The starting design was an antibody Fv directed against a polymerase nucleotidyl transferase domain-containing protein from the Terrabacteria group. All structures and binding outcomes described here were computed, not measured. Residues are numbered sequentially along each chain, without an antibody numbering scheme.

Target sequence: MIKGSIMKLKQLLFKKRKEILRIAAKHGAYNIRIFGSVARGEDNENSDIDFLIDYDLSKTSSWFPMGLIVELETLLKHKVDIATDDSLHEFIRDKILEEAIKL

Starting design: VH: QVQLVQSGAEVKKPGASVKVSCKASGYNFLIYFYEWVRQAPRQGLEWMGEIFPFGGSTRLNQKFKDRVTMTRDTSTSTVYMELSSLRSEDTAVYYCAREHDLTEGEYWGQGTLVTVSS VL: DIVMTQTPLSLSVTPGQPASISCRSSQSLELDEGFYSLYWYLHKPGQPPQLLIYEASNRASGVPDRFSGSGSGTDFTLKISRVEAEDVGVYYCMQQYDDPPTFGGGTKVEIK

Co-folded model of the target and the binder:
Amino acid sequence: MIKGSIMKLKQLLFKKRKEILRIAAKHGAYNIRIFGSVARGEDNENSDIDFLIDYDLSKTSSWFPMGLIVELETLLKHKVDIATDDSLHEFIRDKILEEAIKL
Amino acid sequence: QVQLVQSGAEVKKPGASVKVSCKASGYNFLIYFYEWVRQAPRQGLEWMGEIFPFGGSTRLNQKFKDRVTMTRDTSTSTVYMELSSLRSEDTAVYYCAREHDLTEGEYWGQGTLVTVSS
Amino acid sequence: DIVMTQTPLSLSVTPGQPASISCRSSQSLELDEGFYSLYWYLHKPGQPPQLLIYEASNRASGVPDRFSGSGSGTDFTLKISRVEAEDVGVYYCMQQYDDPPTFGGGTKVEIK
Repeated sequence: MIKGSIMKLKQLLFKKRKEILRIAAKHGAYNIRIFGSVARGEDNENSDIDFLIDYDLSKTSSWFPMGLIVELETLLKHKVDIATDDSLHEFIRDKILEEAIKL
Repeated sequence: QVQLVQSGAEVKKPGASVKVSCKASGYNFLIYFYEWVRQAPRQGLEWMGEIFPFGGSTRLNQKFKDRVTMTRDTSTSTVYMELSSLRSEDTAVYYCAREHDLTEGEYWGQGTLVTVSS
Repeated sequence: DIVMTQTPLSLSVTPGQPASISCRSSQSLELDEGFYSLYWYLHKPGQPPQLLIYEASNRASGVPDRFSGSGSGTDFTLKISRVEAEDVGVYYCMQQYDDPPTFGGGTKVEIK
């Protein structure tokens, strides 16, 4: 199969895995997971990319997570949303954790 | 100013294990991937695996996954590669490298010769 | 695994003359956005490998502009516009498109 055709966002994220993890670590974030339509393989070219993260407060800045979002959007050319376990609504938390894919 | 210093050469018998260290200095150890690459005599380069010290996750070449372990010690800024069940074909120079950064470039350790002989 | 095939196996070059090294991959190395996961290394005698070119065409920090990379899809080329004595060694292409990353077999460059 020729890899020059349209690539699903999940495949793109794994091809850029090292850069994503390095950017995240620079901003104090770790345990980087993806969820939502990208994780389920239901994405299209206009889909947001949803990341679920943990973070080390001692290594973040007052701009966290905006600095992380900006760098990831620059790298990936898609809108990026950042969630943490604490920010997930109770009713959807279990579903998101179940579908999440670790990078 | 970035420097990777590896442990010294080792001579091992078949069936033994070897653990090579790679100590990083001069920058933030945690946020870079570290690669292990080897070269057997008169052979090309072969990727063995990598480790990301922020969290300690690894990615290993399936050829070696049952015999190779990669770890780090964040207090000493050191990554390790351990290869078990050594065979004569494991005789090689083993390199650690910090992956390329657009602003800082790529850095390699000096290499560690591991000789496996009866 | 992606197989990386280099030609020629060796080159003997008069100082100041150009050199060209070819690398062919068993499948396309193109990422979405037209980026290529293709790298060039120089392994000089007695030294660790040195990154020359990343993502097919970008020179690494400190690499002289006489080195250039080009190519797309499965076919890539490293060119040295004027070979100098310090350029002696074995040149390798490497892909990071799929696991495991793999190197070509190498091209030895010598001074005639």

The Fv sat against a positively charged target helix. Heavy-chain Glu35 formed a salt bridge with target Lys18, heavy-chain Glu50 with target Arg17 and Lys18, and heavy-chain Glu99 with target Arg22. Heavy-chain Phe33, Phe52 and Phe54 covered a patch around target Leu21, Ala25 and Tyr30, with heavy-chain Ile31 and Tyr32 packed alongside. Light-chain Gln96 hydrogen-bonded to target Lys18, while light-chain Leu31, Tyr97 and Asp98 gathered around target Lys15.

Each mutant was compared with its parent sequence, the best design available at that point.

## Heavy-chain Tyr32Glu and Phe52Glu

The mutant carrying heavy-chain Tyr32Glu and Phe52Glu was predicted to bind worse than the parent sequence and was dropped. The tyrosine had rested against target Arg22, and the phenylalanine against target Leu21 and Ala25. No reliable pose emerged for the mutant. A glutamate could in principle pair with the arginine, but a charge facing leucine and alanine was probably a poor exchange for an aromatic ring. The two effects could not be separated.

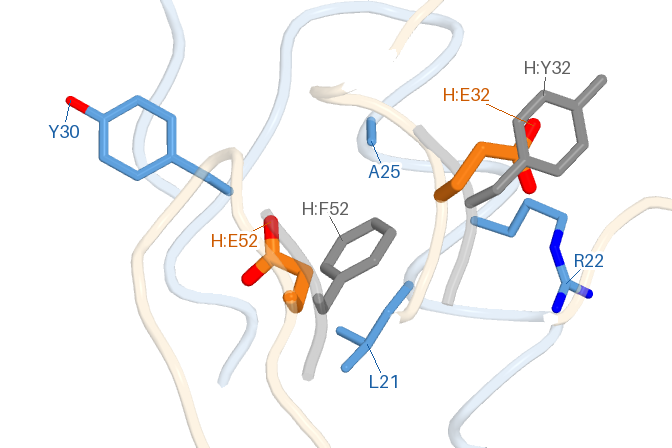
Heavy-chain Tyr32Glu and Phe52Glu, with old side chains in gray, new ones in orange, and target Leu21, Arg22, Ala25 and Tyr30 in blue. These views use one predicted model apiece and draw its polar contacts as dashes; a bond that most other predictions lack is treated as absent in the text.

## Light-chain Glu30Tyr

With light-chain Glu30Tyr, predicted affinity stayed about where it was. Neither side chain at this CDR-L1 position kept up a contact with the target, which may explain the tolerance. Elsewhere, heavy-chain Phe54 gained packing against target Ala29, while target Arg22 lost its contact with heavy-chain Tyr32 and its hydrogen bond to the backbone of heavy-chain His100. The mutation was not kept.

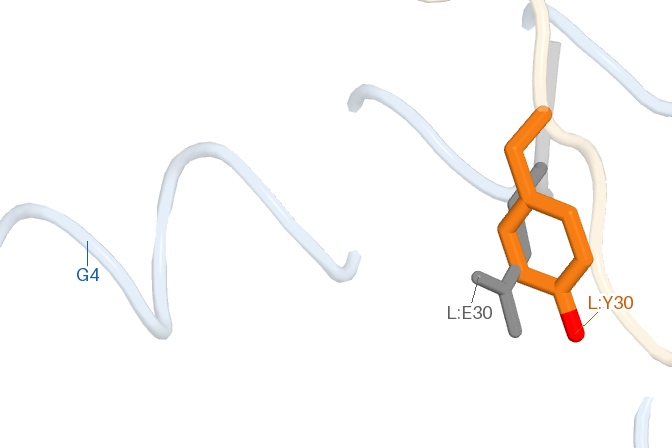
Light-chain Glu30Tyr, shown with target Gly4.

## Heavy-chain Ile31Thr

For the heavy-chain Ile31Thr mutant, modelled binding strength grew substantially. Isoleucine in CDR-H1 had packed against target Ala25, whereas the smaller, polar threonine only grazed target Arg22 and Ala25.

The new contacts appeared in CDR-H2. Heavy-chain Ser57 formed hydrogen bonds to target Arg17 and the backbone of target Leu103, and heavy-chain Phe54 reached target Ala29. Heavy-chain Tyr32 and His100 let go of target Arg22. Apart from the serine's bonds, these shifts had also occurred in the neutral light-chain Glu30Tyr mutant, so the smaller residue may have helped by letting CDR-H2 settle where those bonds could form. This mutant became the parent sequence.

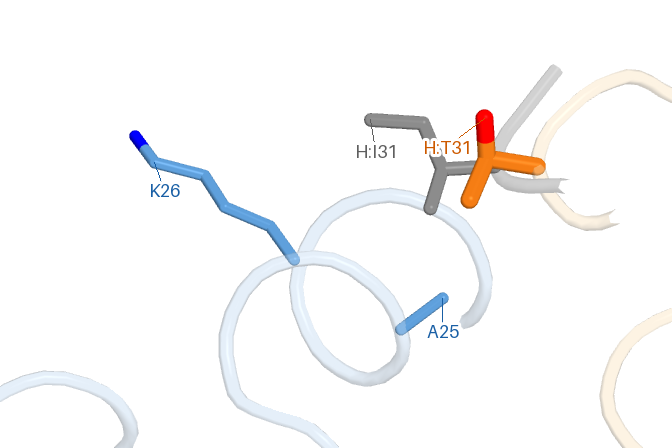
Heavy-chain Ile31Thr, shown with target Ala25 and Lys26.

## Heavy-chain Arg59Lys

With heavy-chain Arg59Lys in place, the target was predicted to be engaged less well than by the parent sequence. The CDR-H2 arginine had sat near two like charges, target Arg17 and Lys18. Lysine remained close to target Arg17 and now packed against it, so the repulsion was probably not relieved. The arginine was retained.

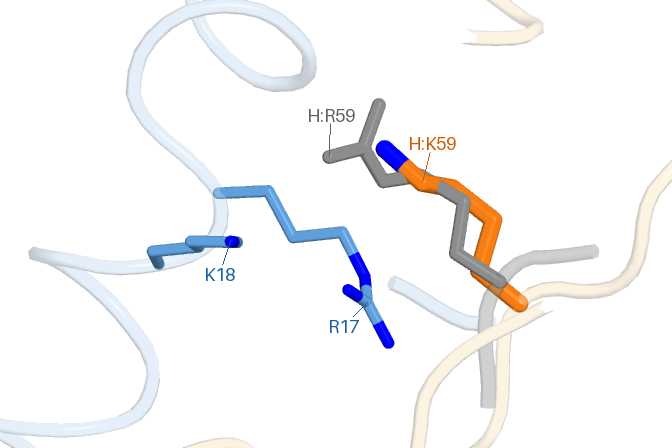
Heavy-chain Arg59Lys, shown with target Arg17 and Lys18.

## Heavy-chain Phe54Ala and light-chain Asp98Glu

Heavy-chain Phe54Ala together with light-chain Asp98Glu was a large loss for predicted binding. The phenylalanine had spread across target Ala25, Gly28, Ala29, Tyr30 and Lys59, and the aspartate had formed a salt bridge with target Lys15. The mutant could not be placed on the target with confidence. Glutamate preserves the charge, whereas alanine cannot cover the surface that a ring does, so the missing ring was the likelier cause, although it was not tested alone. Neither mutation was kept.

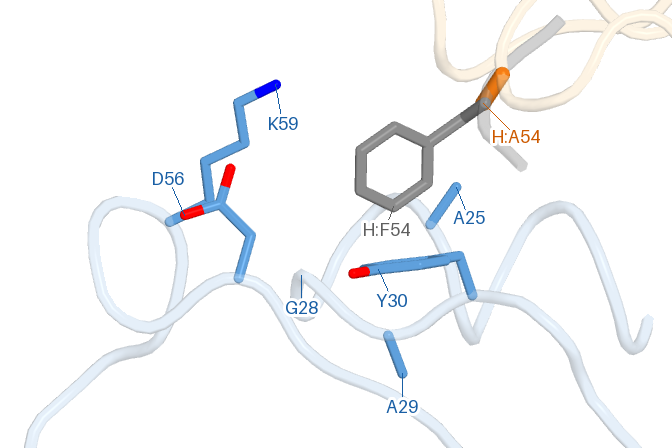
Heavy-chain Phe54Ala, shown with target Ala25, Gly28, Ala29, Tyr30, Asp56 and Lys59.

## Heavy-chain Phe52Ile and Phe54Arg

As a result of heavy-chain Phe52Ile and Phe54Arg, computed affinity decreased sharply. The first ring had covered target Leu21, Arg22 and Ala25, and the second had continued from the helix onto the adjoining loop. The mutant had no dependable binding pose and was discarded. Isoleucine is hydrophobic but lacks a broad, flat face, and arginine would bring a positive charge to a largely nonpolar patch beside target Lys59. Either could have contributed.

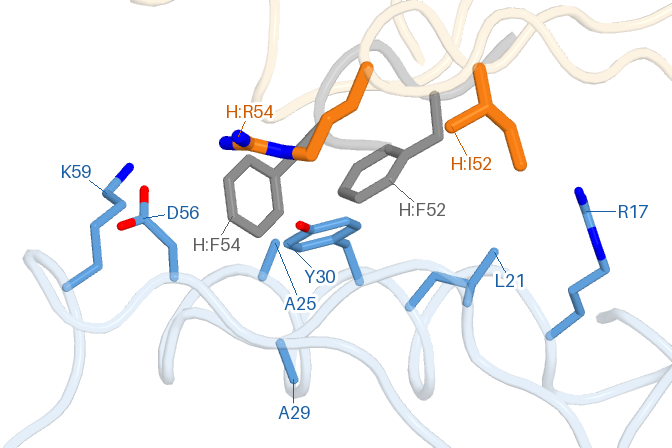
Heavy-chain Phe52Ile and Phe54Arg, shown with target residues including Leu21, Ala25, Tyr30 and Lys59.

## Heavy-chain Thr31Trp and Ser57Val

Against the parent sequence, heavy-chain Thr31Trp with Ser57Val came out far worse in predicted binding. The threonine had only brushed the target helix, while the serine had hydrogen-bonded to target Arg17 and the Leu103 backbone. No convincing complex was obtained. Valine has no hydroxyl to make those bonds, and tryptophan may have crowded a position where a smaller residue had helped. Both mutations were dropped.

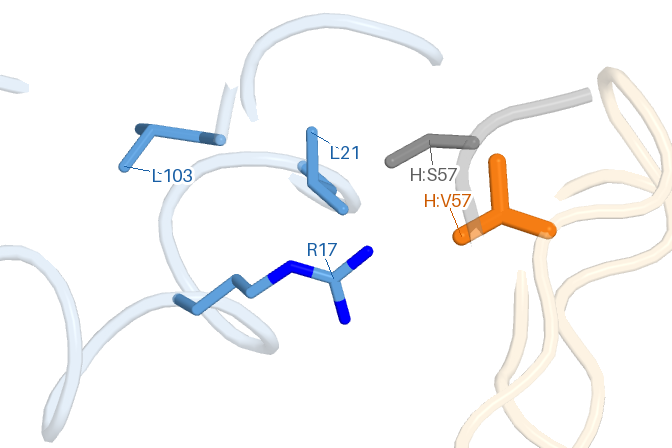
Heavy-chain Ser57Val, shown with target Arg17, Leu21 and Leu103.

## Heavy-chain Glu99Gln

With heavy-chain Glu99Gln, the predicted affinity for the target fell steeply. This CDR-H3 glutamate had formed a salt bridge with target Arg22, and the mutant's position on the target was uncertain. Glutamine has nearly the same size and can still hydrogen-bond, which suggested that the negative charge itself was needed opposite the basic helix. The glutamate stayed.

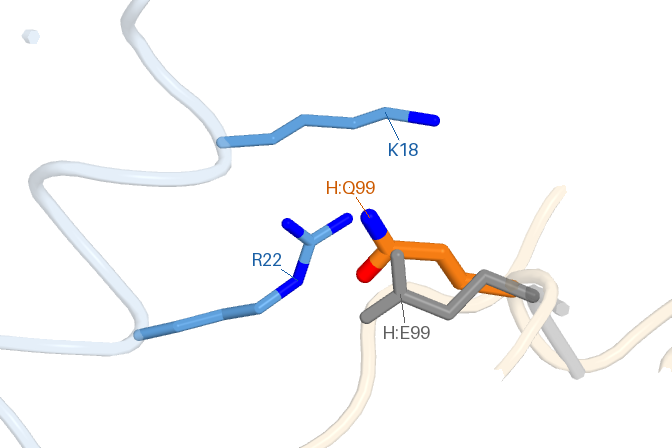
Heavy-chain Glu99Gln, laid onto the pose of the parent sequence, with target Lys18 and Arg22.

## Heavy-chain Ser57Thr

For the heavy-chain Ser57Thr mutant, computed binding strength shrank greatly. Serine had linked target Arg17 and the Leu103 backbone, but threonine gave no trustworthy pose despite keeping a hydroxyl. Like the valine tried earlier, threonine branches at the beta carbon, so the extra methyl group may not have fitted or may have turned the hydroxyl away from its partners. The serine was retained.

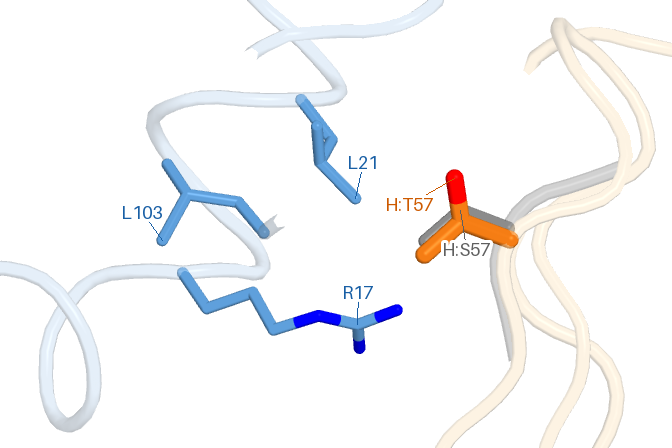
Heavy-chain Ser57Thr, laid onto the pose of the parent sequence, with target Arg17, Leu21 and Leu103.

## Heavy-chain Gly105Pro and light-chain Ala56Val

With heavy-chain Gly105Pro and light-chain Ala56Val in place, the Fv was predicted to engage the target better than the parent sequence did. Neither position, in CDR-H3 and CDR-L2 respectively, made a persistent target contact before or after. Heavy-chain Glu99, however, gained a second salt bridge, to target Lys18.

The effect was presumably indirect. Proline may have stiffened the loop carrying that glutamate, or valine may have adjusted packing within the Fv, but neither was tested alone. Both were carried into the new parent sequence.

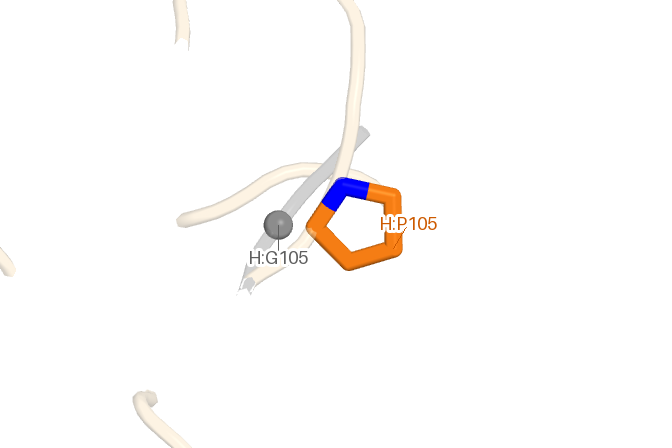
Heavy-chain Gly105Pro, with no target residue near enough to be drawn.

## Heavy-chain Phe33Trp and light-chain Gln96Tyr

Combining heavy-chain Phe33Trp with light-chain Gln96Tyr was a major loss for modelled binding. The phenylalanine had packed against target Lys18, Leu21 and Arg22. Tryptophan kept the first two contacts and added a hydrogen bond to the backbone of target Lys18. The glutamine had hydrogen-bonded to that same lysine, which tyrosine scarcely touched.

Heavy-chain Ser57 also lost both of its hydrogen bonds, and target Arg17 bonded to the backbone of heavy-chain Thr58. The two larger side chains may together have displaced the helix. The pair was not kept.

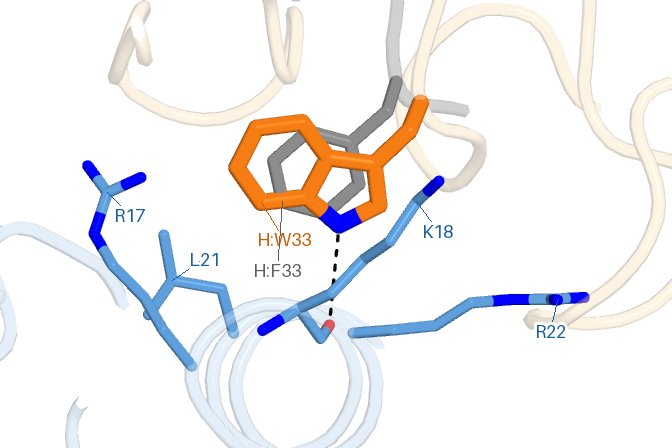
Heavy-chain Phe33Trp, shown with target Arg17, Lys18, Leu21 and Arg22.

## Light-chain Asp98Trp

After light-chain Asp98Trp, predicted affinity held roughly steady. The CDR-L3 aspartate's salt bridge with target Lys15 gave way to a glancing contact from tryptophan. That bridge apparently contributed little, perhaps because light-chain Leu31 and Tyr97 also held the lysine. This tolerance further pointed to heavy-chain Phe54Ala as the likelier problem in its earlier pairing with light-chain Asp98Glu. The parent sequence was unchanged.

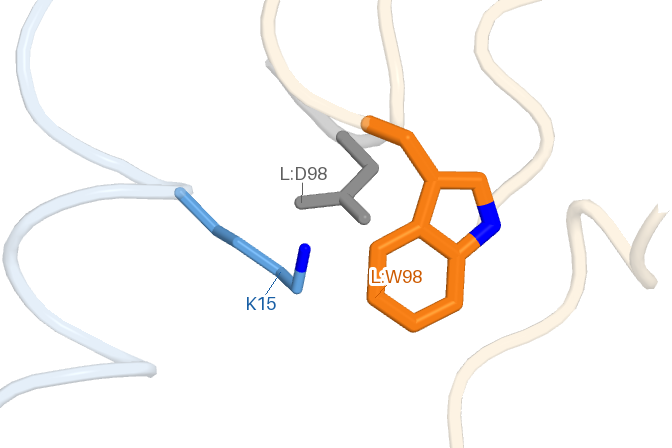
Light-chain Asp98Trp, shown with target Lys15.

## Heavy-chain Gly55His

Heavy-chain Gly55His was predicted to bind far worse than the parent sequence and was dropped. The glycine had made only faint contact with target Tyr30, and the mutant could not be positioned reliably. Glycine takes little room and allows backbone angles that are strained for other residues. Either property could have mattered in the CDR-H2 turn between heavy-chain Phe54 and Ser57.

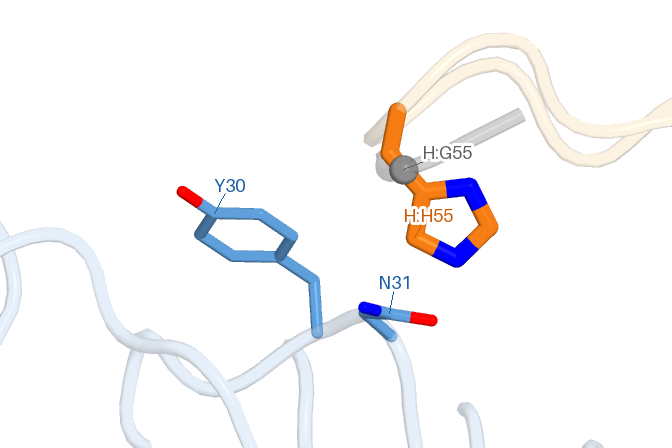
Heavy-chain Gly55His, shown with target Tyr30 and Asn31.

## Heavy-chain Gly55Arg

With heavy-chain Gly55Arg, computed affinity fell a long way. Arginine packed against target Tyr30, which glycine had only skimmed, and heavy-chain Thr31 gained packing against target Ala25. In exchange, heavy-chain Glu50 lost its salt bridge with target Arg17, and heavy-chain Ser57 lost both hydrogen bonds. Together with the histidine result, this suggested that a large side chain here pushed CDR-H2 out of position, costing more than the added packing returned. The glycine stayed.

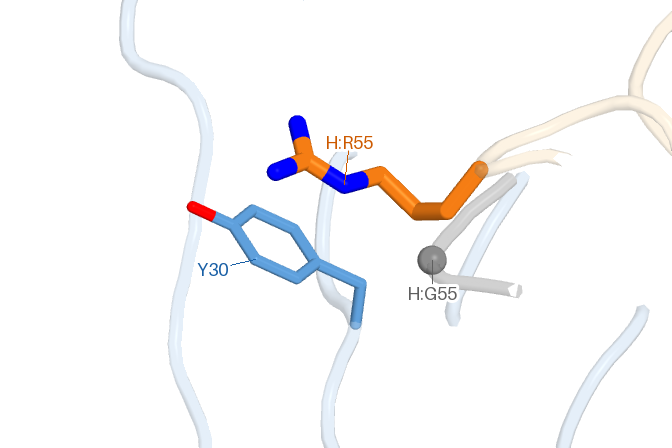
Heavy-chain Gly55Arg, shown with target Tyr30.

## Light-chain Gln96Met

For the light-chain Gln96Met mutant, expected binding strength shrank. Methionine is similar in length to glutamine but lacks the amide that had hydrogen-bonded to target Lys18, and it made only marginal contact there. Heavy-chain Glu99 lost its bridge to the same lysine, and packing was lost between heavy-chain Phe52 and target Arg22 and between light-chain Leu31 and target Lys15.

Target Arg22 gained a salt bridge with heavy-chain Asp101 and a hydrogen bond to the backbone of heavy-chain Thr31, while heavy-chain Leu102 met target Glu19. These gains apparently did not compensate, and the mutation was dropped.

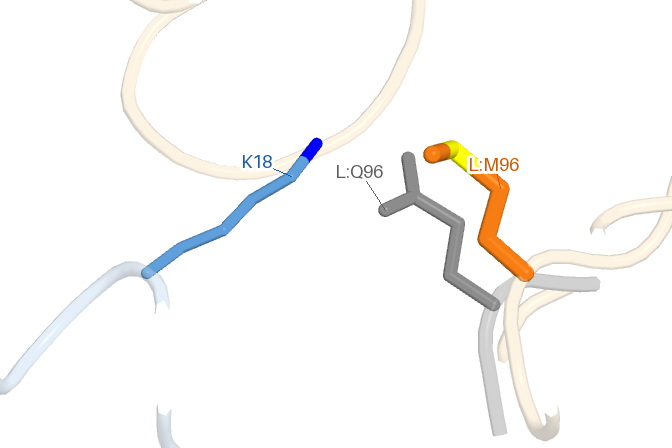
Light-chain Gln96Met, shown with target Lys18.

## The final design and the target's preferences

The best design carried heavy-chain Ile31Thr and Gly105Pro and light-chain Ala56Val. It was predicted to bind far better than the starting design, with moderate confidence in the modelled interface.

Final design: VH: QVQLVQSGAEVKKPGASVKVSCKASGYNFLTYFYEWVRQAPRQGLEWMGEIFPFGGSTRLNQKFKDRVTMTRDTSTSTVYMELSSLRSEDTAVYYCAREHDLTEPEYWGQGTLVTVSS VL: DIVMTQTPLSLSVTPGQPASISCRSSQSLELDEGFYSLYWYLHKPGQPPQLLIYEVSNRASGVPDRFSGSGSGTDFTLKISRVEAEDVGVYYCMQQYDDPPTFGGGTKVEIK

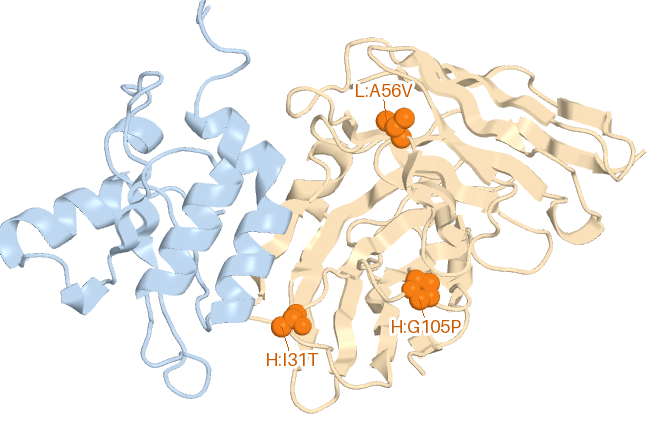
The whole final complex, with the target in pale blue, the Fv in pale orange and the side chains that differ from the starting design as orange spheres.

The predictions favored acidic and polar partners for target Arg17, Lys18 and Arg22. Heavy-chain Glu35, Glu50 and Glu99 supplied the charges, and neutralizing Glu99, the only one tested, was very costly. Light-chain position 96 did best with a hydrogen-bonding glutamine. The salt bridge from light-chain Asp98 to target Lys15 appeared dispensable, while one in the final design from light-chain Asp32 to target Lys16 went untested.

Over the patch around target Leu21, Ala25 and Tyr30, the predictions favored phenylalanine at heavy-chain positions 33, 52 and 54, although these were changed only in double mutants. They also favored small heavy-chain residues nearby: threonine at 31, glycine at 55, and an unbranched serine at 57 to link target Arg17 and Leu103. Away from the contact surface, heavy-chain Pro105 and light-chain Val56 helped as a pair.

The changes to avoid, on these predictions, were replacing the CDR-H2 rings with small or charged residues, adding bulk to that loop's turn or around target Lys18, and exchanging heavy-chain Arg59 for lysine. No added contact made up for disturbing the hydrogen bonds and salt bridges around target Arg17 and Lys18.